Target, a HicA family toxin of a Bradyrhizobium type II toxin-antitoxin system: MSQIDKLKDSFGDCRGTYRYRDFERLITAMGFAQLRAGKTGGSRRKFMHGMTKSMIFLDEPHDGEMRPAMVRRLQEQLENLGLL

Starting nanobody: QVQLQESGGGLVQPGGSLRLSCIASGRGVSIYEYGWFRQVPGKERTFVSGITAIFGNTYYVNSVKGRFTISRDRAKNTVYLQMNSLKPEDTAVYYCAALDLSSGTEYWGQGTQVTVSS

In silico complex, binder last:
Amino acid sequence: MSQIDKLKDSFGDCRGTYRYRDFERLITAMGFAQLRAGKTGGSRRKFMHGMTKSMIFLDEPHDGEMRPAMVRRLQEQLENLGLL
Amino acid sequence: QVQLQESGGGLVQPGGSLRLSCIASGRGVSIYEYGWFRQVPGKERTFVSGITAIFGNTYYVNSVKGRFTISRDRAKNTVYLQMNSLKPEDTAVYYCAALDLSSGTEYWGQGTQVTVSS
């Protein structure tokens, strides 16, 4: 089982907070690329899946930990894309 | 200048296997991300599997996980899709795609027919 497979399982099974850097690593391995933040970017992040053109939008957490509501939303989004 | 040539499609019984190949030629083909898509007549082309450019991480749509395996031979600039435990719903034209993430440029092959029927 690869490092990415382990991240995929841990994110898919997560019911609490999740480390942003691990999530970023996971979706990058899934083929997402971060699009350039606009001039008002701040903590906002936009990712596009290169093969499918699907988009992920989120605010990067200040403390590096994604909150449970954000985790659940992104789990659902990835599941709907067939990537989880 | 980039060209993708698929091969390996055909007619197979349910439960059977096929291996698709995609040979890439042209500038930059060694550093692109590759994927497989499929299309049933009258429907949109849908994603099947991908392999990332740098790390070679593989990913799949849920319906093919555990049955299909994408791989890459960098020396031959060839990407493969090993399809096992084939089902009638896998019947489609399969397309190889390449993506230059730095420019957003996409390249597509001509497609190869896969038919799964008894």

The structures described here are computed, as are all outcomes drawn from them, and nothing has been measured. Residues are numbered sequentially along each chain.

The site includes the target's His49 to Lys53 segment, a helix end around Ala29 to Gly31, and the C-terminal tail. In the starting model, binder Glu33, Phe37 and Phe47 surround target Met51, while in CDR3 Leu99 lies against target Gly50 and Glu106 forms a salt bridge with target Lys53. CDR2 meets the helix end through Asn57 and Tyr59, and framework residues Asn62 and Lys65 hydrogen-bond to the tail's backbone. Each design is made from, and compared with, the best so far, called the parent.

Design 1 carries N57M/Y59L in CDR2, where Asn57 touches target Ala29 and Tyr59 rests against target Met30, Gly31, His49 and Leu83. It ranks worse, and the parent stays. The nanobody can no longer be placed reliably, so there are no contacts to show which change is responsible.

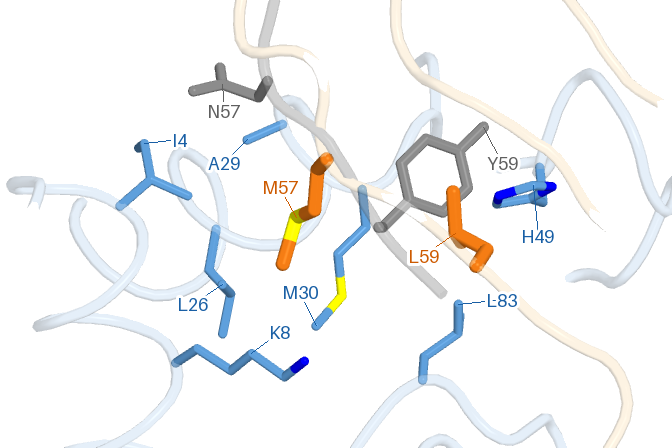
N57M/Y59L near target Ala29, Met30, His49 and Leu83, with old side chains gray, new ones orange and target residues blue. In every panel, a dashed line is a polar contact in that particular model; the text goes by what most predictions agree on, which may be fewer bonds.

Design 2, Y59I/A98Y, replaces the same tyrosine along with CDR3 Ala98, which grazes target Met51. The pair is predicted to be tolerated, without gain, and is not kept. The pose shifts: Ile59 meets target Thr52 and Leu83, Tyr98 finds no lasting partner, and binder Phe55 reaches target Ile4 and Ala29 as Asn57 lets go. This rearrangement may offset the missing ring.

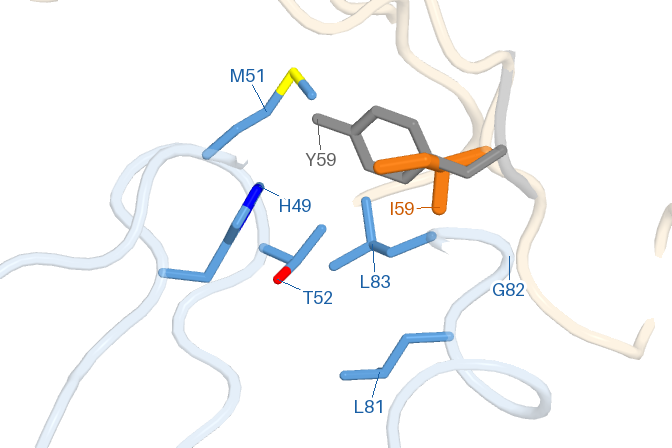
Y59I near target Thr52 and Leu83, with the old binder laid onto the new pose.

In design 3, G35D/L99N alters CDR1 Gly35, which only brushes target Met51, and Leu99, which contacts target Gly50. The modelled interaction gets weaker. No dependable pose emerges, but a charge beside methionine and the loss of a nonpolar contact are both plausible costs.

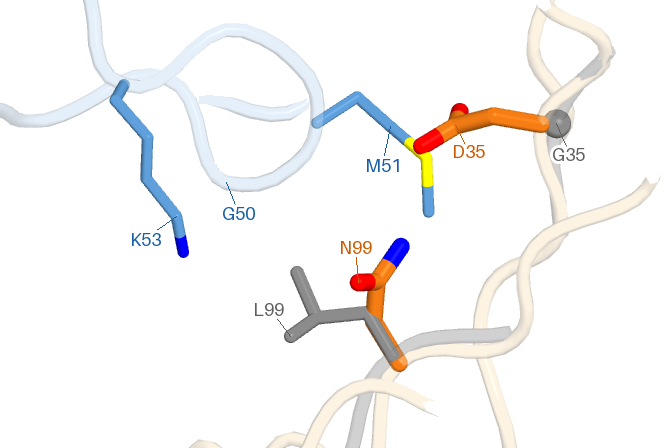
G35D/L99N laid onto the parent's pose, near target Gly50, Met51 and Lys53.

Design 4, N57W/Y59Q, replaces the asparagine on target Ala29 and the tyrosine spanning target Met30, Gly31, His49 and Leu83. It is predicted to diminish binding. Its placement is uncertain, and the effect of added bulk at 57 cannot be separated from that of losing the ring at 59.

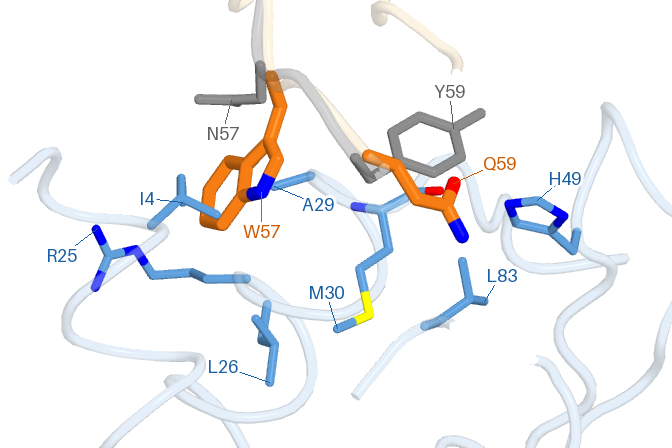
N57W/Y59Q laid onto the parent's pose, near target Ala29, Met30, His49 and Leu83.

Design 5 makes the single change N57F, at the residue touching target Ala29. It is predicted to boost binding greatly and becomes the parent. Phe57 settles against target Lys8, Met30 and Leu83. Binder Thr52 gains target Met30 and binder Phe55 gains target Ile4 and Ala29, while Glu33 loses target Met51 and Tyr59 loses target Met30. A phenyl ring probably suits this patch of methionine, leucine and lysine's aliphatic stem better than a small amide does.

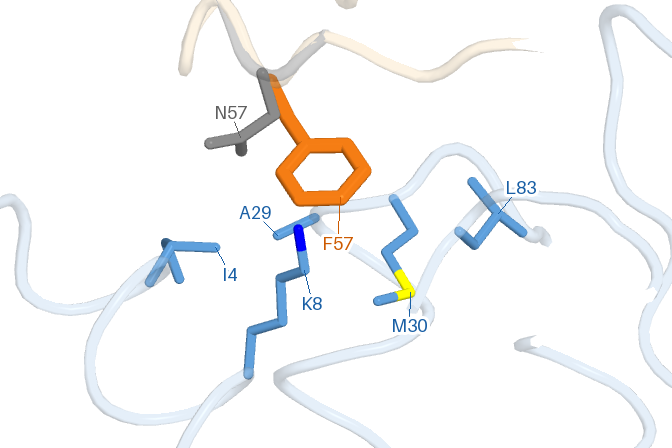
N57F near target Lys8, Met30 and Leu83, with the old binder laid onto the new pose.

Design 6 introduces Y59R/L99E. In the new parent, Tyr59 contacts target His49 and Leu83, and Leu99 contacts target Gly50 and Met51. The design ranks far worse. It yields no trustworthy pose, perhaps because charged groups are costly to bury at either position.

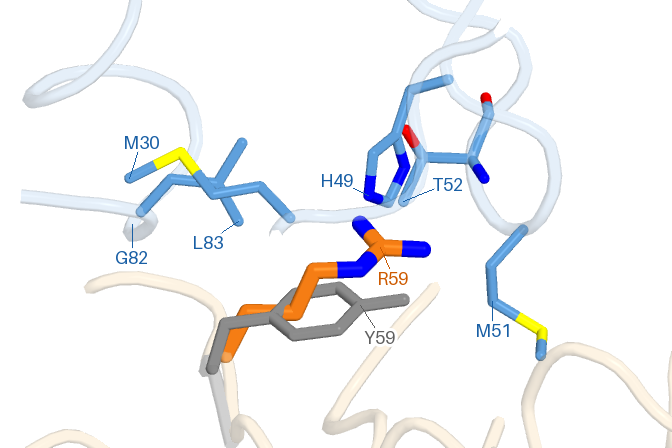
Y59R laid onto the parent's pose, near target His49 and Leu83.

Design 7, L101R/T105E, changes two CDR3 residues: Leu101 skims target Gly50, and Thr105 has no consistent target contact. The modelled interaction gets stronger, and both changes are carried forward. Arg101 lies against target Gly31 and hydrogen-bonds to its backbone, while Glu105 remains unengaged. Arginine's reach and hydrogen-bond donors offer a likely explanation, although neither change is tested alone.

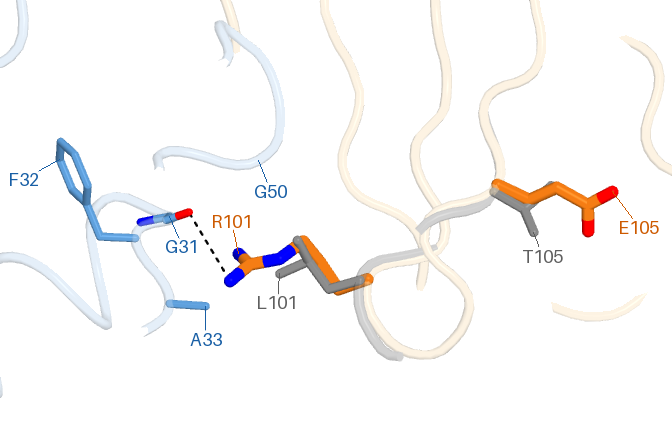
L101R/T105E with target Gly31, Phe32, Ala33 and Gly50.

Design 8 makes S103T at a CDR3 serine with no steady hold on the target. It ranks about the same and is not retained. The threonine has no regular partner either, so its extra methyl group presumably adds nothing to the interface.

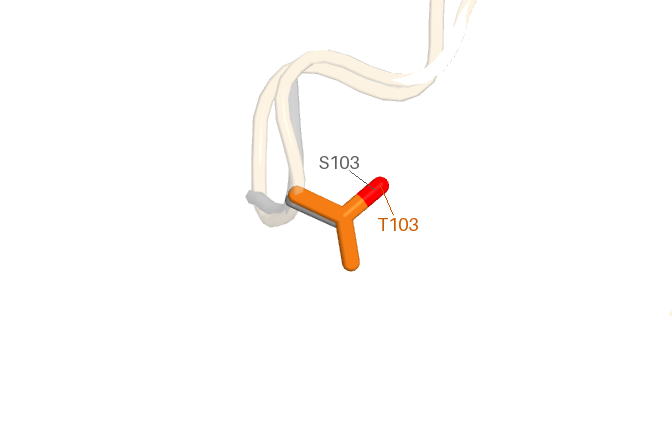
S103T, with no target residue close enough to be drawn.

In design 9, F55Y adds a hydroxyl to the CDR2 ring resting on target Ile4 and Ala29. The change is predicted to be tolerated, and the parent stays. Tyr55 keeps the same partners, suggesting that the ring supplies the packing and the hydroxyl matters little.

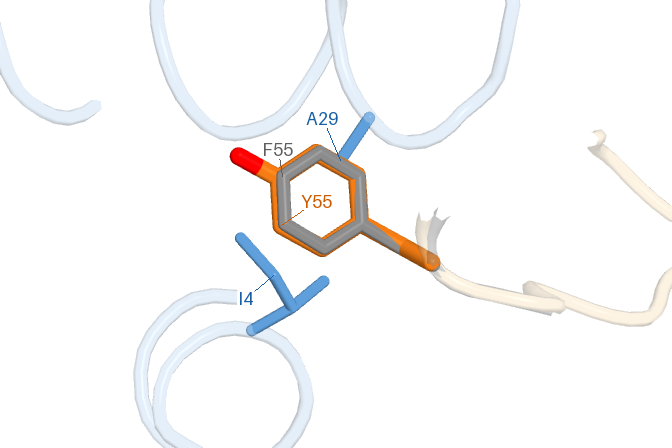
F55Y beside target Ile4 and Ala29.

Design 10 combines G35L/T52V. Gly35 sits at the edge of target Met51, while binder Thr52 touches target Met30 and hydrogen-bonds to the backbone of target Ala29. The pair is predicted to weaken binding sharply. No reliable complex is obtained. Valine lacks the hydroxyl for such a bond and leucine may crowd target Met51, so either could be responsible.

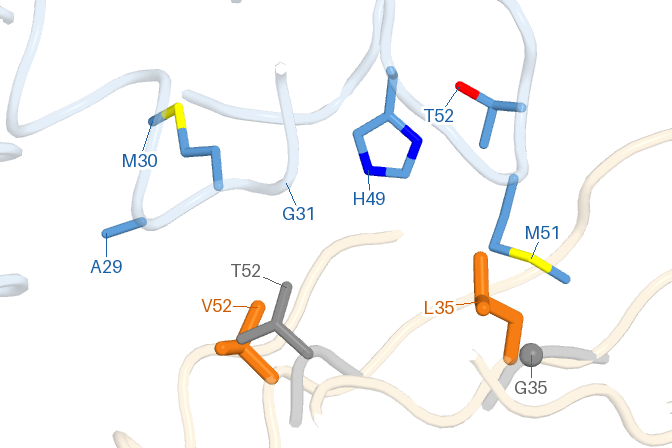
G35L/T52V near target Ala29, Met30 and Met51.

Design 11, Y59N, changes only the tyrosine lying against target His49 and Leu83. The modelled interaction gets much weaker. Asn59 retains Leu83 alone, Phe57 loses that same target residue, and Asn62 loses the parent's hydrogen bond to the backbone of target Glu79. The short amide seems unable to fill the ring's place, unsettling its neighbours.

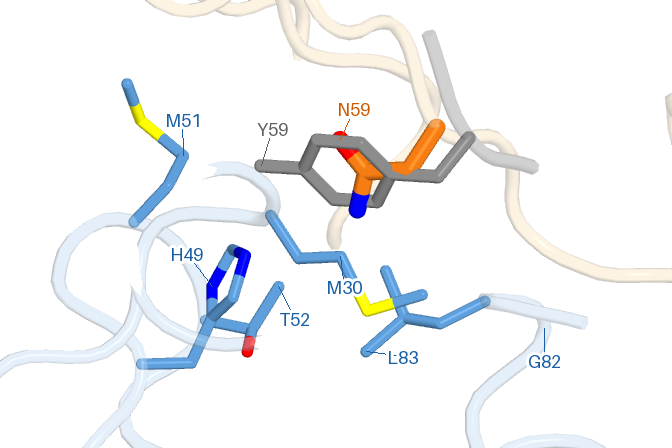
Y59N near target Met30, His49 and Leu83.

Design 12, G35M/F57Y, alters the glycine bordering target Met51 and the ring set against target Lys8, Met30 and Leu83. It is predicted to be severely damaging. With the pose unresolved, the cause remains open: methionine may be too large at 35, or a hydroxyl may fit poorly in the largely nonpolar patch around 57.

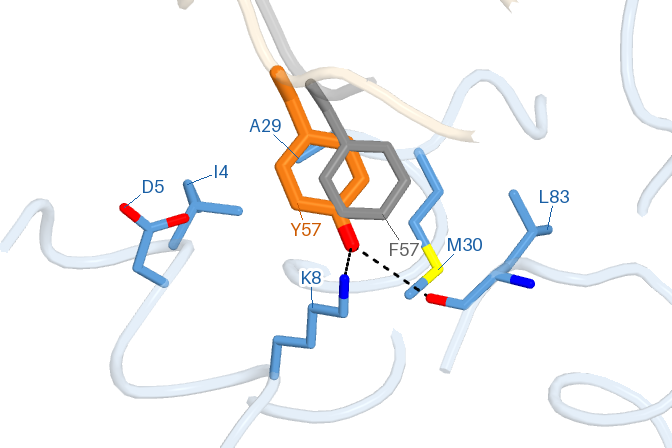
F57Y near target Lys8, Met30 and Leu83.

Design 13, Y59H, puts a different ring in place of the tyrosine on target His49 and Leu83. It ranks far worse. His59 keeps both partners, and CDR1 gains contacts with target Thr28, Gly31 and Met51, although Arg101 loses its packing against target Gly31. These contacts do not readily explain so large a drop.

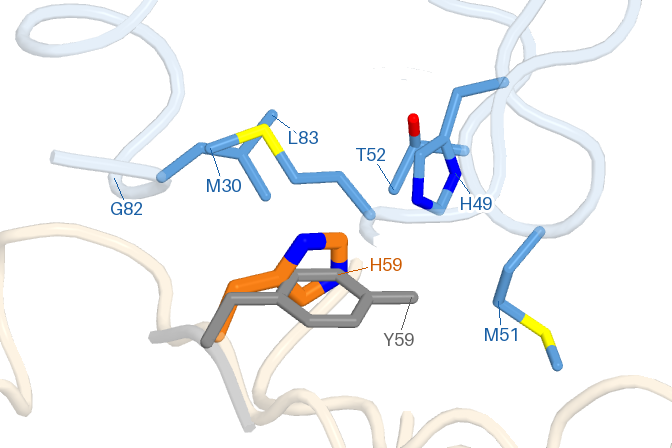
Y59H beside target His49, Met51 and Leu83.

In design 14, Y59F removes just the hydroxyl from the ring contacting target His49 and Leu83. This is predicted to diminish binding greatly. Phe59 holds both and adds target Met51, Asn62 gains a hydrogen bond to the backbone of target Asn80, and binder Thr52 loses target Met30. The hydroxyl appears important in this pose, yet the parent shows no hydrogen bond from it to the target that would explain why.

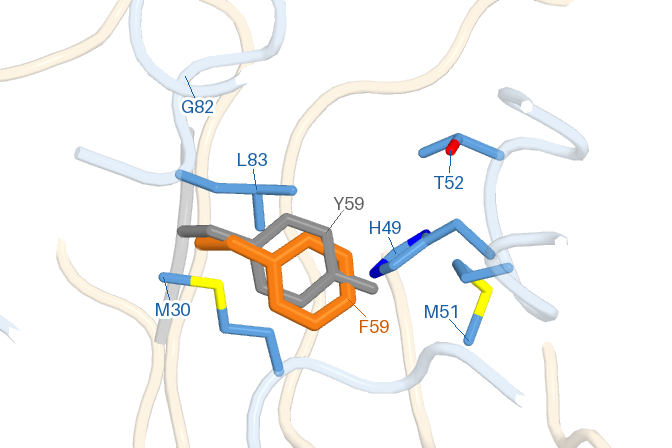
Y59F among target Met30, His49, Met51 and Leu83.

Design 15, G35A, adds a methyl group to the glycine just within reach of target Met51. Predicted binding is essentially unchanged, and the glycine is kept. Ala35 now touches Met51 while binder Phe47 ceases to, so one contact apparently substitutes for another.

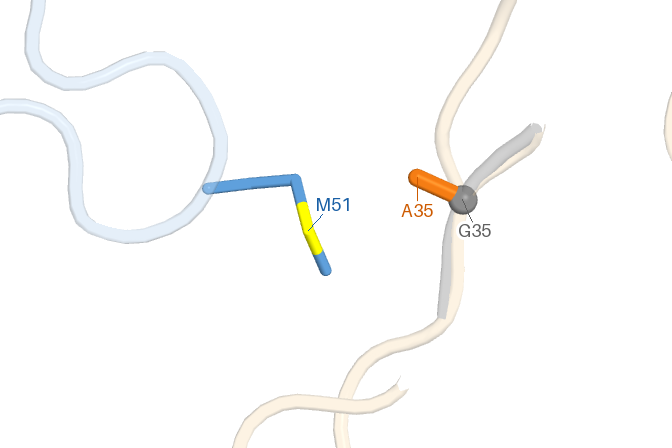
G35A beside target Met51.

Design 16, Y59A, trims the side chain that meets target His49 and Leu83 to a methyl group. The modelled interaction gets far weaker. Ala59 reaches only Leu83, and Asn62 and Lys65 lose hydrogen bonds to the backbone of target Glu79 and Gly82, respectively. The tyrosine may help seat the nearby framework against the target's C-terminal region.

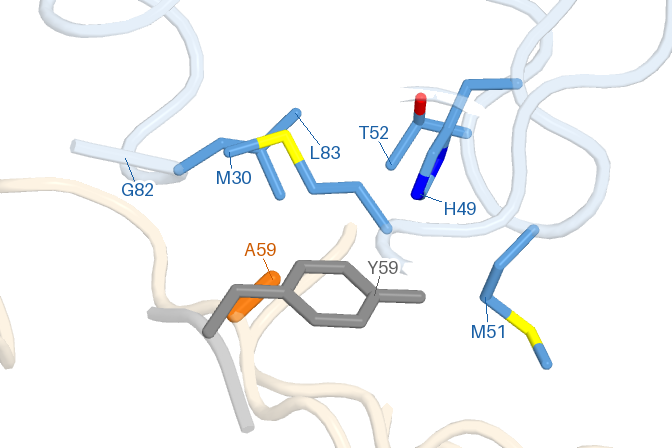
Y59A near target His49, Gly82 and Leu83.

Design 17, Y59L/E106M, replaces the tyrosine on target His49 and Leu83 and the glutamate paired with target Lys53. It is predicted to weaken binding severely. Leu59 contacts target His49, Leu81 and Leu83, and Met106 touches target Met51, but the salt bridge is gone. Phe57 trades target Leu83 for Ala29, and Asn62 loses its bond to target Glu79. Both changes may contribute.

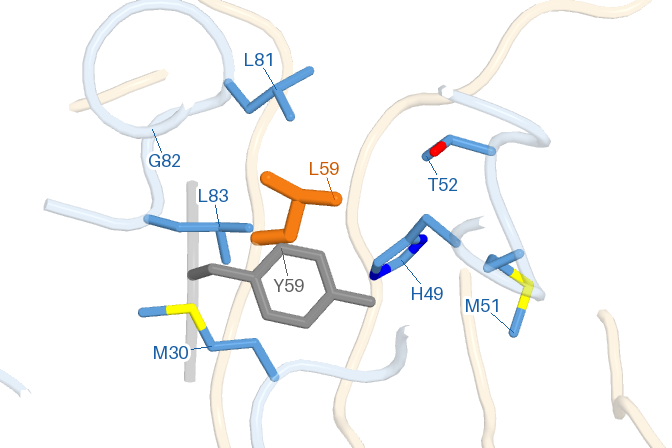
Y59L near target His49, Leu81 and Leu83.

The best design overall is design 7, carrying N57F/L101R/T105E: QVQLQESGGGLVQPGGSLRLSCIASGRGVSIYEYGWFRQVPGKERTFVSGITAIFGFTYYVNSVKGRFTISRDRAKNTVYLQMNSLKPEDTAVYYCAALDRSSGEEYWGQGTQVTVSS

It ranks far better than the starting nanobody, and its interface is predicted with moderate confidence.

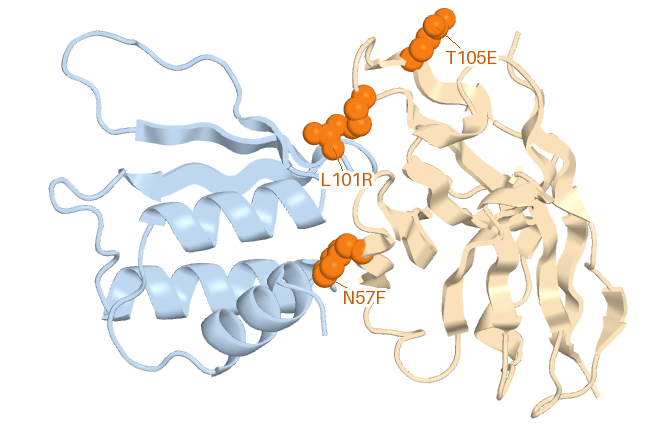
The final complex, with the target pale blue, the binder pale orange and side chains that differ from the start as orange spheres.

Against this target, the predictions favor an aromatic CDR2. Phenylalanine at 57, against target Lys8, Met30 and Leu83, gives the clearest gain. Tyrosine is preferred at 59, against target His49 and Leu83, whereas either ring serves at 55. Binder Phe37, Phe47 and Leu99 provide a nonpolar setting for target Met51, with glycine or alanine accepted at 35. Polar contacts complete the modelled interface: binder Thr52, Asn62, Lys65 and Arg101 bond to the target's backbone, and Glu106 pairs with target Lys53. None of these polar residues is tested singly, and Arg101 is favored together with Glu105.

The predictions argue most firmly against replacing Tyr59. With Phe57 present, every substitute tried ranks far worse, even phenylalanine, and the only tolerated replacement is isoleucine alongside A98Y, in a shifted pose of the starting nanobody. Large or charged residues at 35, polar ones at 99, valine at 52, tyrosine at 57 and loss of the charge at 106 also look best avoided, although that evidence comes only from paired changes.